Side-chain replacements in an antibody Fv against a ketosteroid isomerase-like protein

The target, a ketosteroid isomerase-like protein from Phyllobacterium: MTTASDTIDVAAIEQCEERLRLAMLAGDVEALKKLLAEDLTFIDHQGRRVDKAADLEIYRNGVLEFMNIEVLDRVIKPLDNVALVSLRARVTGTYYGEKFSEKLAYTRVWSRKSNAWTVISVHCSRITM

The starting Fv, with heavy (HC) and light (LC) variable domains: VH: QVQLQESGPGLVKPSETLSLTCTVSGFSIKYFLWHWVRQAPGKGLEWLGVINKNGITHYNTPFTSRLTISVDTSKNQFSLKLSSVTAADTAVYYCARSGLNTGFHWGQGTLVTVSS VL: EIVLTQSPDFQSVTPKEKVTITCRASQSVSNALHWYQQKPDQSPKLLIKHASILMSGIPSRFSGSGSGTDFTLTINSLEAEDAATYYCQQSQSFPYTFGQGTKLEIK

In silico complex, binder last:
């Protein structure tokens, strides 16, 4: 069931998701700092736990450089001051200068505090054939 | 923060060998691809060649007989030697880093003048 | 070898105008095409990577488009500080090559 409040929250989260995608593509560490919560929990596609500082450092040093992030599908479920995002994406880029091409599934949790949405949790897995 | 700094003599006599070193700081040279590019005064950019951590190189065709690029991973440096230089080799020389098929992150550049 | 041909070679431009610079490759470079800005006595600066991805810190008036052989750099509303020489560069295959450059001057 969708209410007027749910519709507004979805639009806001779509904007946040696009800002995040563009920041990742540009390697924009300052934008990423604003979009990620200080207590971010991130489980990467290998099952490793990554904190905010580690995630930012990969971008800062150019270790991870995206060439493309194509959202294949996305479902947004707003829950008051929290939003669950389930998406699949095709990503290409380089990691330590070596090319990668992957399909990834993400669950991302956004939390609103003081009129600002930040990502508090990410779980990522590789989509295989 | 990754930084690339070129160093070497600013003046080289004709027929001698131009030798430059790029020192990489803030990051290990064991990753990525490492390039030399030059720019003659008032002219465009000219890609000279590339080296990886294993010393495998590819040189631009006009330079294959005169150019040597080498890497020293223990010093986090890579180097350029260009033999038999003439006035036409006067240029600003840049080192740069890239990944496979990515754009360049440039050094500061160093002017080398070939003159008697 | 892949030849990159830029157009125009130079352009004198009034501030606030839209500027379009093209880069044509002699064979496909997919999206491995990058744009640099170079001001006098400075290193080239990466503006746009992979044809269309704007680098961090670059003003949003800059944009890039294209794939394959035909690429465009657009400055939507030219600022005086945008007077510079612009280069395209392909990283699809060795030898890597640059376009000949496009010099923009302010009227």

Numbering is sequential along each chain, with no antibody scheme applied. In the starting model, the heavy chain covered the target's Thr94 to Lys99 segment, whose loop carries Tyr96 and Gly97, along with nearby Asn61 and Val63. The light chain met target Leu25, Asp28, Phe66 and Met67 through CDR-L2 and the framework residue LC Lys49. All structures and binding changes here were computed from predicted interfaces, and none was measured.

Step 1. With LC p.Ile53Leu, the predicted association with the target deteriorated sharply relative to the starting design. This CDR-L2 isoleucine had rested against a hydrophobic patch formed by target Leu25 and Met67, and with leucine the Fv could not be placed reliably. The two residues are alike in size and hydrophobicity, so the patch probably favors the shape of isoleucine, which branches closer to the backbone. Ile53 stayed.

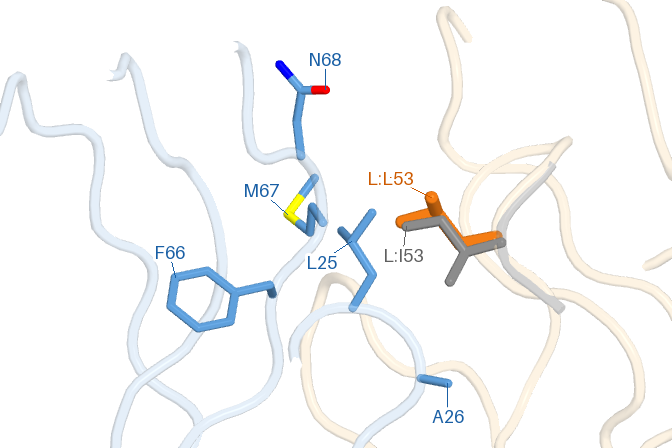
LC p.Ile53Leu overlaid on the earlier pose, with the old side chain gray, the new one orange, and target residues including Leu25, Phe66 and Met67 blue. Throughout, dashed lines are the polar contacts of just the one model drawn; the text goes by what most predictions agree on, which may be fewer bonds.

Step 2. The change was HC p.Gly99Tyr, and the modelled hold on the target became far looser. The glycine, in CDR-H3, had only grazed target Gly97, and the variant gave no dependable binding geometry. Glycine allows close approach and unusual backbone angles, and a tyrosine might have interfered with either. The replacement was dropped.

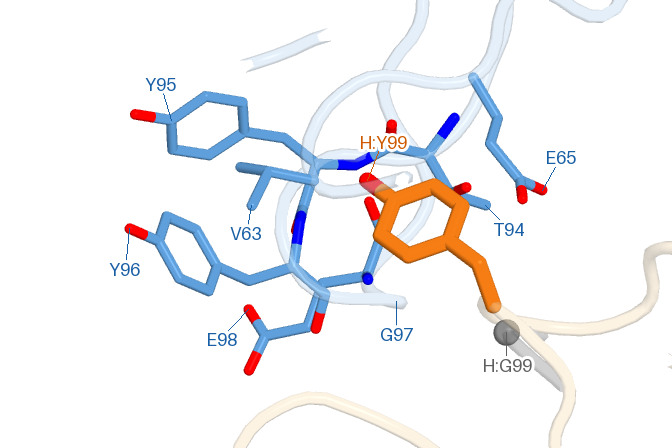
HC p.Gly99Tyr overlaid on the earlier pose, near target Glu65, Thr94, Tyr96 and Gly97.

Step 3. As for HC p.Gly99Leu, the Fv was predicted to bind much more loosely than the starting design. Again the light touch on target Gly97 gave way to a complex too uncertain to interpret. An aliphatic side chain did not help where an aromatic one had failed, suggesting that the trouble went beyond tyrosine's ring or hydroxyl. Glycine remained.

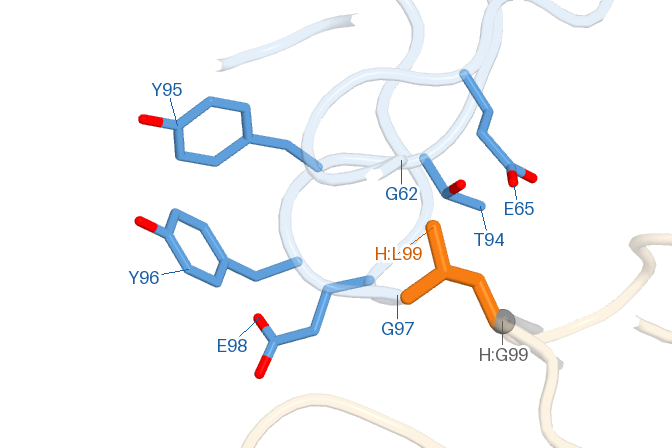
HC p.Gly99Leu overlaid on the earlier pose, near target Gly62, Glu65, Thr94 and Gly97.

Step 4. With LC p.Ala32Ser, the computed association improved, and this became the best design so far. The replacement added a hydroxyl to a small CDR-L1 side chain, but neither alanine nor serine made persistent contact with the target. The contacts do not explain the gain, though an indirect effect on neighboring binder loops is possible.

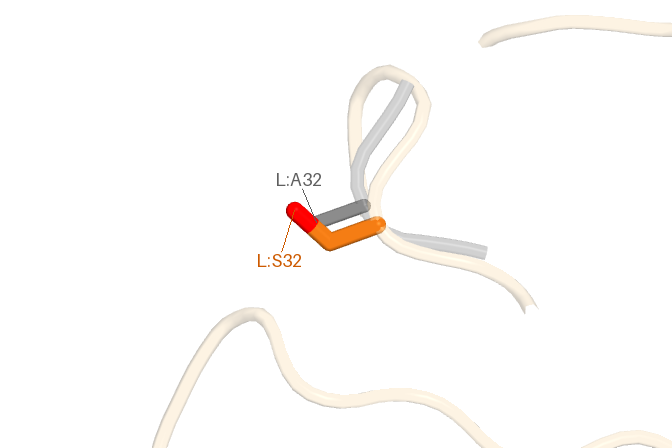
LC p.Ala32Ser, with no target residue near enough to be drawn.

Step 5. The replacement HC p.Gly99Ser left the predicted hold far looser than that of the best design so far. Where glycine had just brushed target Gly97, serine lay against both Gly97 and Thr94 and hydrogen-bonded to the latter. Elsewhere, HC Phe32 picked up target Gly62, while HC Thr102 lost target Thr94. This redistribution suggests that even a small side chain disturbed the seating of CDR-H3, at a cost the new hydrogen bond could not repay. Serine was not kept.

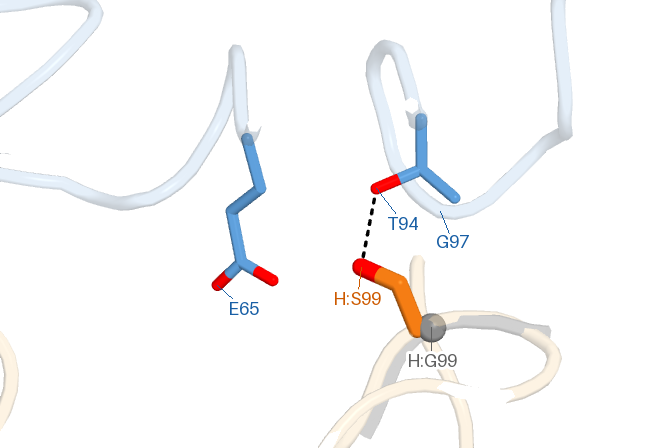
HC p.Gly99Ser beside target Glu65, Thr94 and Gly97.

Step 6. Carrying HC p.Tyr31Gln, the Fv was expected to bind far more weakly. The CDR-H1 tyrosine had leaned on target Tyr96, forming an aromatic cluster with HC Phe27 and Phe32, whereas the glutamine variant had no trustworthy placement. Glutamine can hydrogen-bond but lacks a broad ring face, which may be what target Tyr96 needs from this neighbor. The tyrosine was retained.

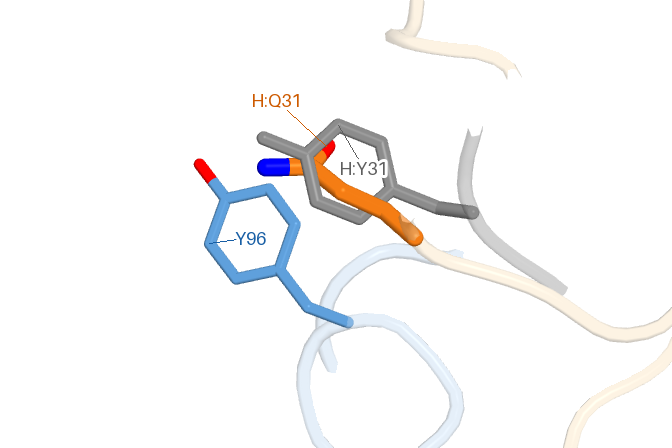
HC p.Tyr31Gln beside target Tyr96.

Step 7. With HC p.Leu100Gln, the modelled association strengthened. The CDR-H3 leucine had made a main-chain hydrogen bond to the backbone of target Gly97 and rested against Lys99. Glutamine preserved both interactions, added contact with target Glu98, and hydrogen-bonded to the Lys99 backbone. A long side chain ending in an amide plausibly suits this charged stretch of strand, since it can lie along the surface and also pair with polar groups. It was carried forward alongside LC Ser32.

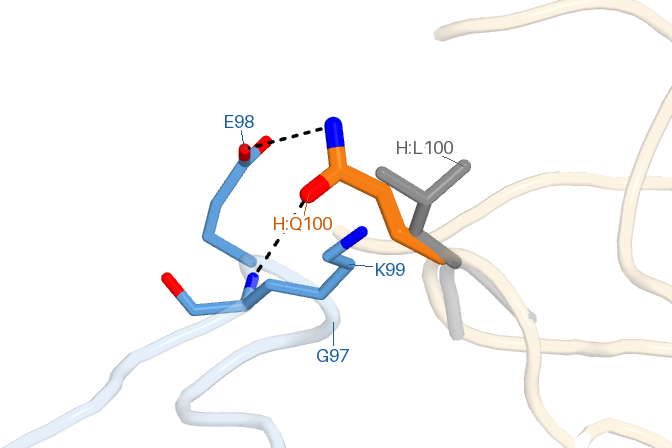
HC p.Leu100Gln with target Gly97, Glu98 and Lys99.

Step 8. The change was HC p.Arg97Thr + p.Asn101Trp, and the computed hold loosened greatly. In CDR-H3, Arg97 had hydrogen-bonded to the backbone of target Asn61, and Asn101 to target Lys99. No reliable complex emerged for the variant. Threonine lacks arginine's reach, and tryptophan puts a bulky ring in place of a small amide, so either or both could have been responsible. Neither was kept.

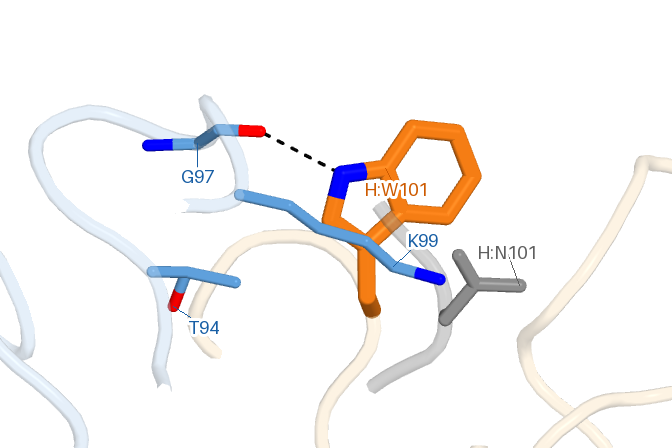
HC p.Asn101Trp with target Thr94, Gly97 and Lys99.

Step 9. For HC p.Arg97Leu, the prediction was much looser binding than the best design so far. The hydrogen bond to the backbone of target Asn61 disappeared, and leucine found no lasting contact in exchange. This isolated replacement suggests that the position needs a long hydrogen-bond donor, and that losing arginine may have contributed in step 8 as well. Arg97 stayed.

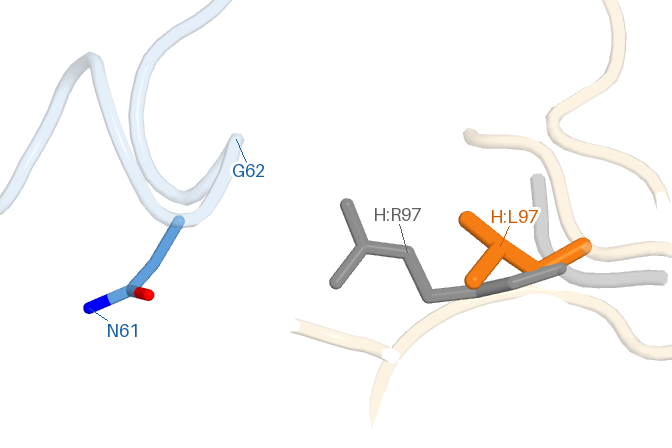
HC p.Arg97Leu with target Asn61 and Gly62.

Step 10. With LC p.Ile53Met, the predicted association deteriorated severely. Methionine touched target Leu25 and Met67 just as isoleucine had, so the contact partners alone do not account for the loss. Taken with the leucine result, it suggests that a compact, beta-branched side chain fits this patch better than a more flexible hydrophobic one. Isoleucine was again retained.

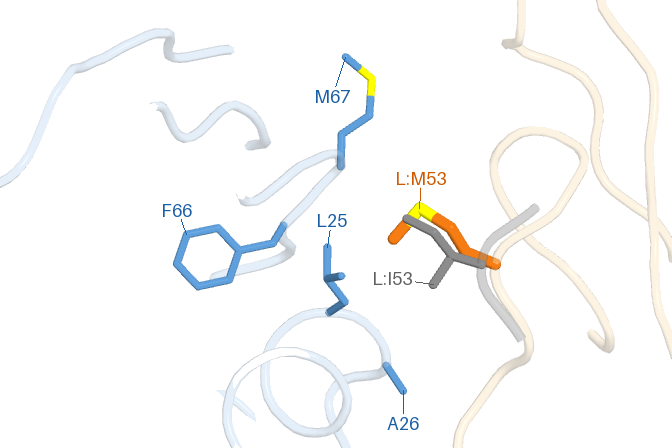
LC p.Ile53Met with target Leu25, Ala26, Phe66 and Met67.

Step 11. The replacement HC p.Tyr31Leu made the modelled hold far looser. Tyrosine's contact with target Tyr96 gave way to a complex whose arrangement was uncertain. Since hydrophobic leucine and polar glutamine had both fared badly, the aromatic ring seemed the likeliest missing feature, although a role for the hydroxyl was not excluded. The variant was set aside.

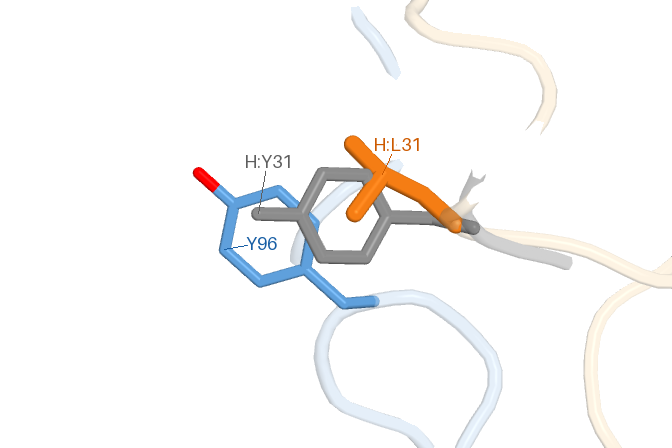
HC p.Tyr31Leu overlaid on the earlier pose, beside target Tyr96.

Step 12. As for LC p.Gln92Asp, the Fv was predicted to bind more tightly. This CDR-L3 position had no sustained contact with the target before or after. Aspartate shortened the side chain and added a negative charge, which might have altered loop conformation or longer-range electrostatics, but the contacts offer no explanation. It joined LC Ser32 and HC Gln100 in the best design so far.

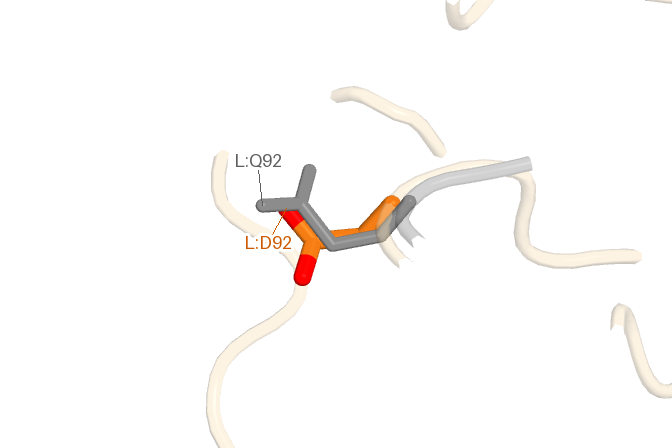
LC p.Gln92Asp, with no target residue within drawing distance.

Step 13. With HC p.Gly99His + p.Gln100Tyr, the computed association weakened drastically. Beforehand, HC Gly99 had skimmed target Gly97, while HC Gln100 hydrogen-bonded to target Glu98 and to the backbones of Gly97 and Lys99. Afterward the Fv could not be positioned with any assurance. The earlier results at position 99 make the loss of glycine a likely cause, but the tyrosine's share could not be separated. Both replacements were dropped.

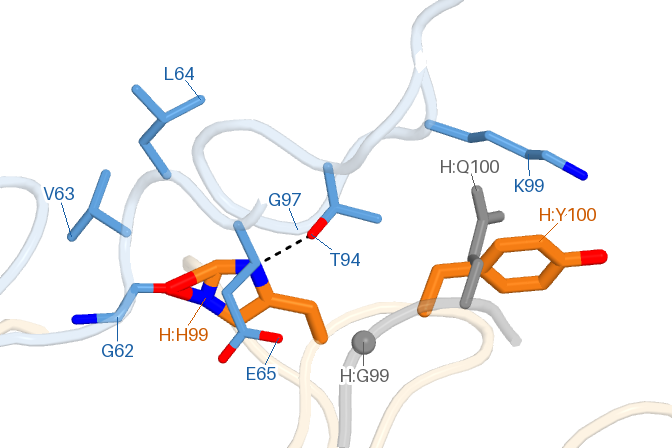
HC p.Gly99His + p.Gln100Tyr with target residues including Glu65, Thr94, Gly97 and Lys99.

Step 14. The change was HC p.Leu33Tyr + p.Gly103Ala, and the predicted hold became tighter. Neither original residue had engaged the target consistently. The new CDR-H1 tyrosine just reached target Gly97 and Glu98, while the CDR-H3 alanine still made no stable contact. Tyrosine may have extended the rim of the interface, and alanine may have restrained its loop, but neither was tried alone. They were carried forward together.

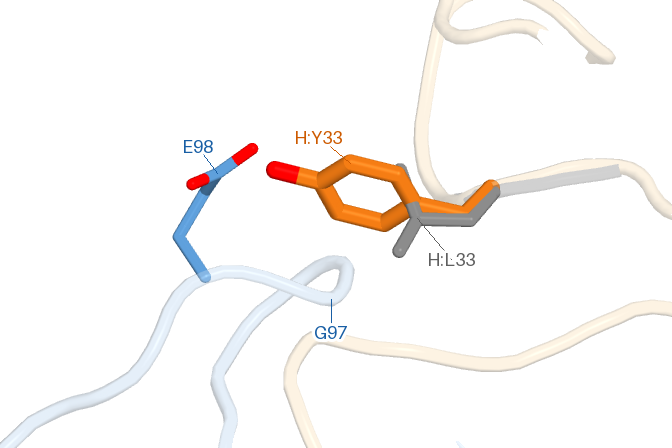
HC p.Leu33Tyr with target Gly97 and Glu98.

Step 15. Carrying HC p.Gln100Asp, the Fv was expected to bind more loosely than the best design so far. Aspartate kept the hydrogen bonds to the backbones of target Gly97 and Lys99 and still lay against Lys99, but it lost glutamine's contact with Glu98. Its shorter reach, or repulsion from that glutamate, could explain the decline. The original leucine had also lacked this contact, consistent with a preference for a longer, neutral, polar residue. Gln100 stayed.

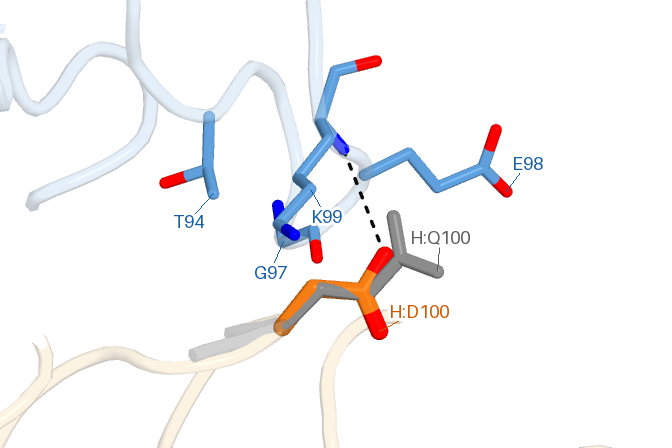
HC p.Gln100Asp with target Thr94, Gly97, Glu98 and Lys99.

Step 16. With HC p.Thr102Ile, the modelled association deteriorated. Both residues sat against target Thr94 from CDR-H3, so no lost partner explains the result. Isoleucine keeps the beta branch but trades the hydroxyl for more hydrocarbon, which may be less welcome near the target's polar Thr94 and Glu65. Threonine was retained.

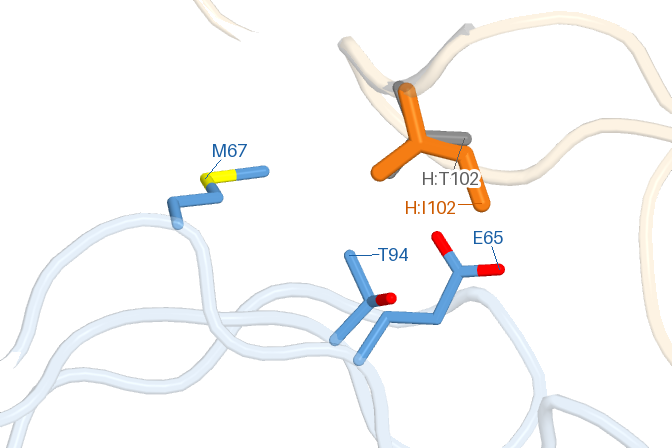
HC p.Thr102Ile with target Glu65, Met67 and Thr94.

The best design overall came from step 14 and was predicted to bind far better than the start. It combined HC p.Leu33Tyr + p.Leu100Gln + p.Gly103Ala with LC p.Ala32Ser + p.Gln92Asp.

Its sequence: VH: QVQLQESGPGLVKPSETLSLTCTVSGFSIKYFYWHWVRQAPGKGLEWLGVINKNGITHYNTPFTSRLTISVDTSKNQFSLKLSSVTAADTAVYYCARSGQNTAFHWGQGTLVTVSS VL: EIVLTQSPDFQSVTPKEKVTITCRASQSVSNSLHWYQQKPDQSPKLLIKHASILMSGIPSRFSGSGSGTDFTLTINSLEAEDAATYYCQQSDSFPYTFGQGTKLEIK

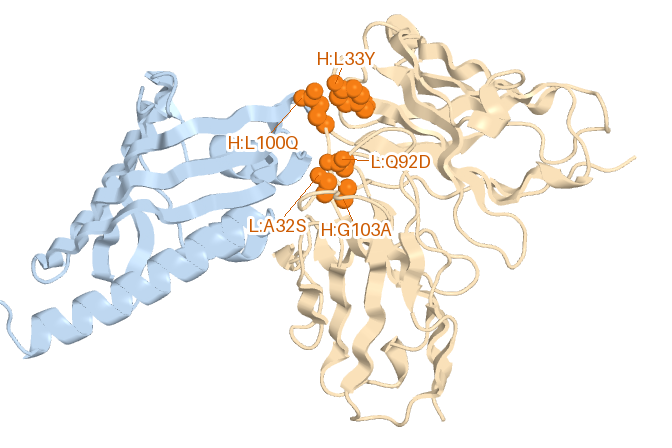
The whole final complex, with the target pale blue, the binder pale orange, and side chains that differ from the start as orange spheres.

The final interface was modelled with confidence. It included contact between HC Val2 and target Asn61 and a salt bridge between HC Lys53 and target Glu98, neither seen at the start nor traceable to a particular replacement.

For this target, the predictions favor an aromatic cluster of HC Phe27, Tyr31 and Phe32 around target Tyr96. In CDR-H3 they favor Arg97 reaching the target's Asn61 backbone, glycine at 99, a neutral glutamine at 100 running along target Gly97 to Lys99, and a small polar threonine at 102. On the light chain they favor beta-branched Ile53 against target Leu25 and Met67. Hydrogen bonds from LC Lys49, LC Ser56 and HC Asn101 persisted, as did LC His50's contact with target Met67, though none was probed individually.

The predictions argue against adding a side chain at HC 99, removing the ring at HC 31, shortening HC Arg97, placing aspartate at HC 100 or isoleucine at HC 102, and treating hydrophobic residues as interchangeable at LC 53. Apart from HC Gln100, the predicted gains came from positions at or beyond the rim of the interface, with the central contacts left intact.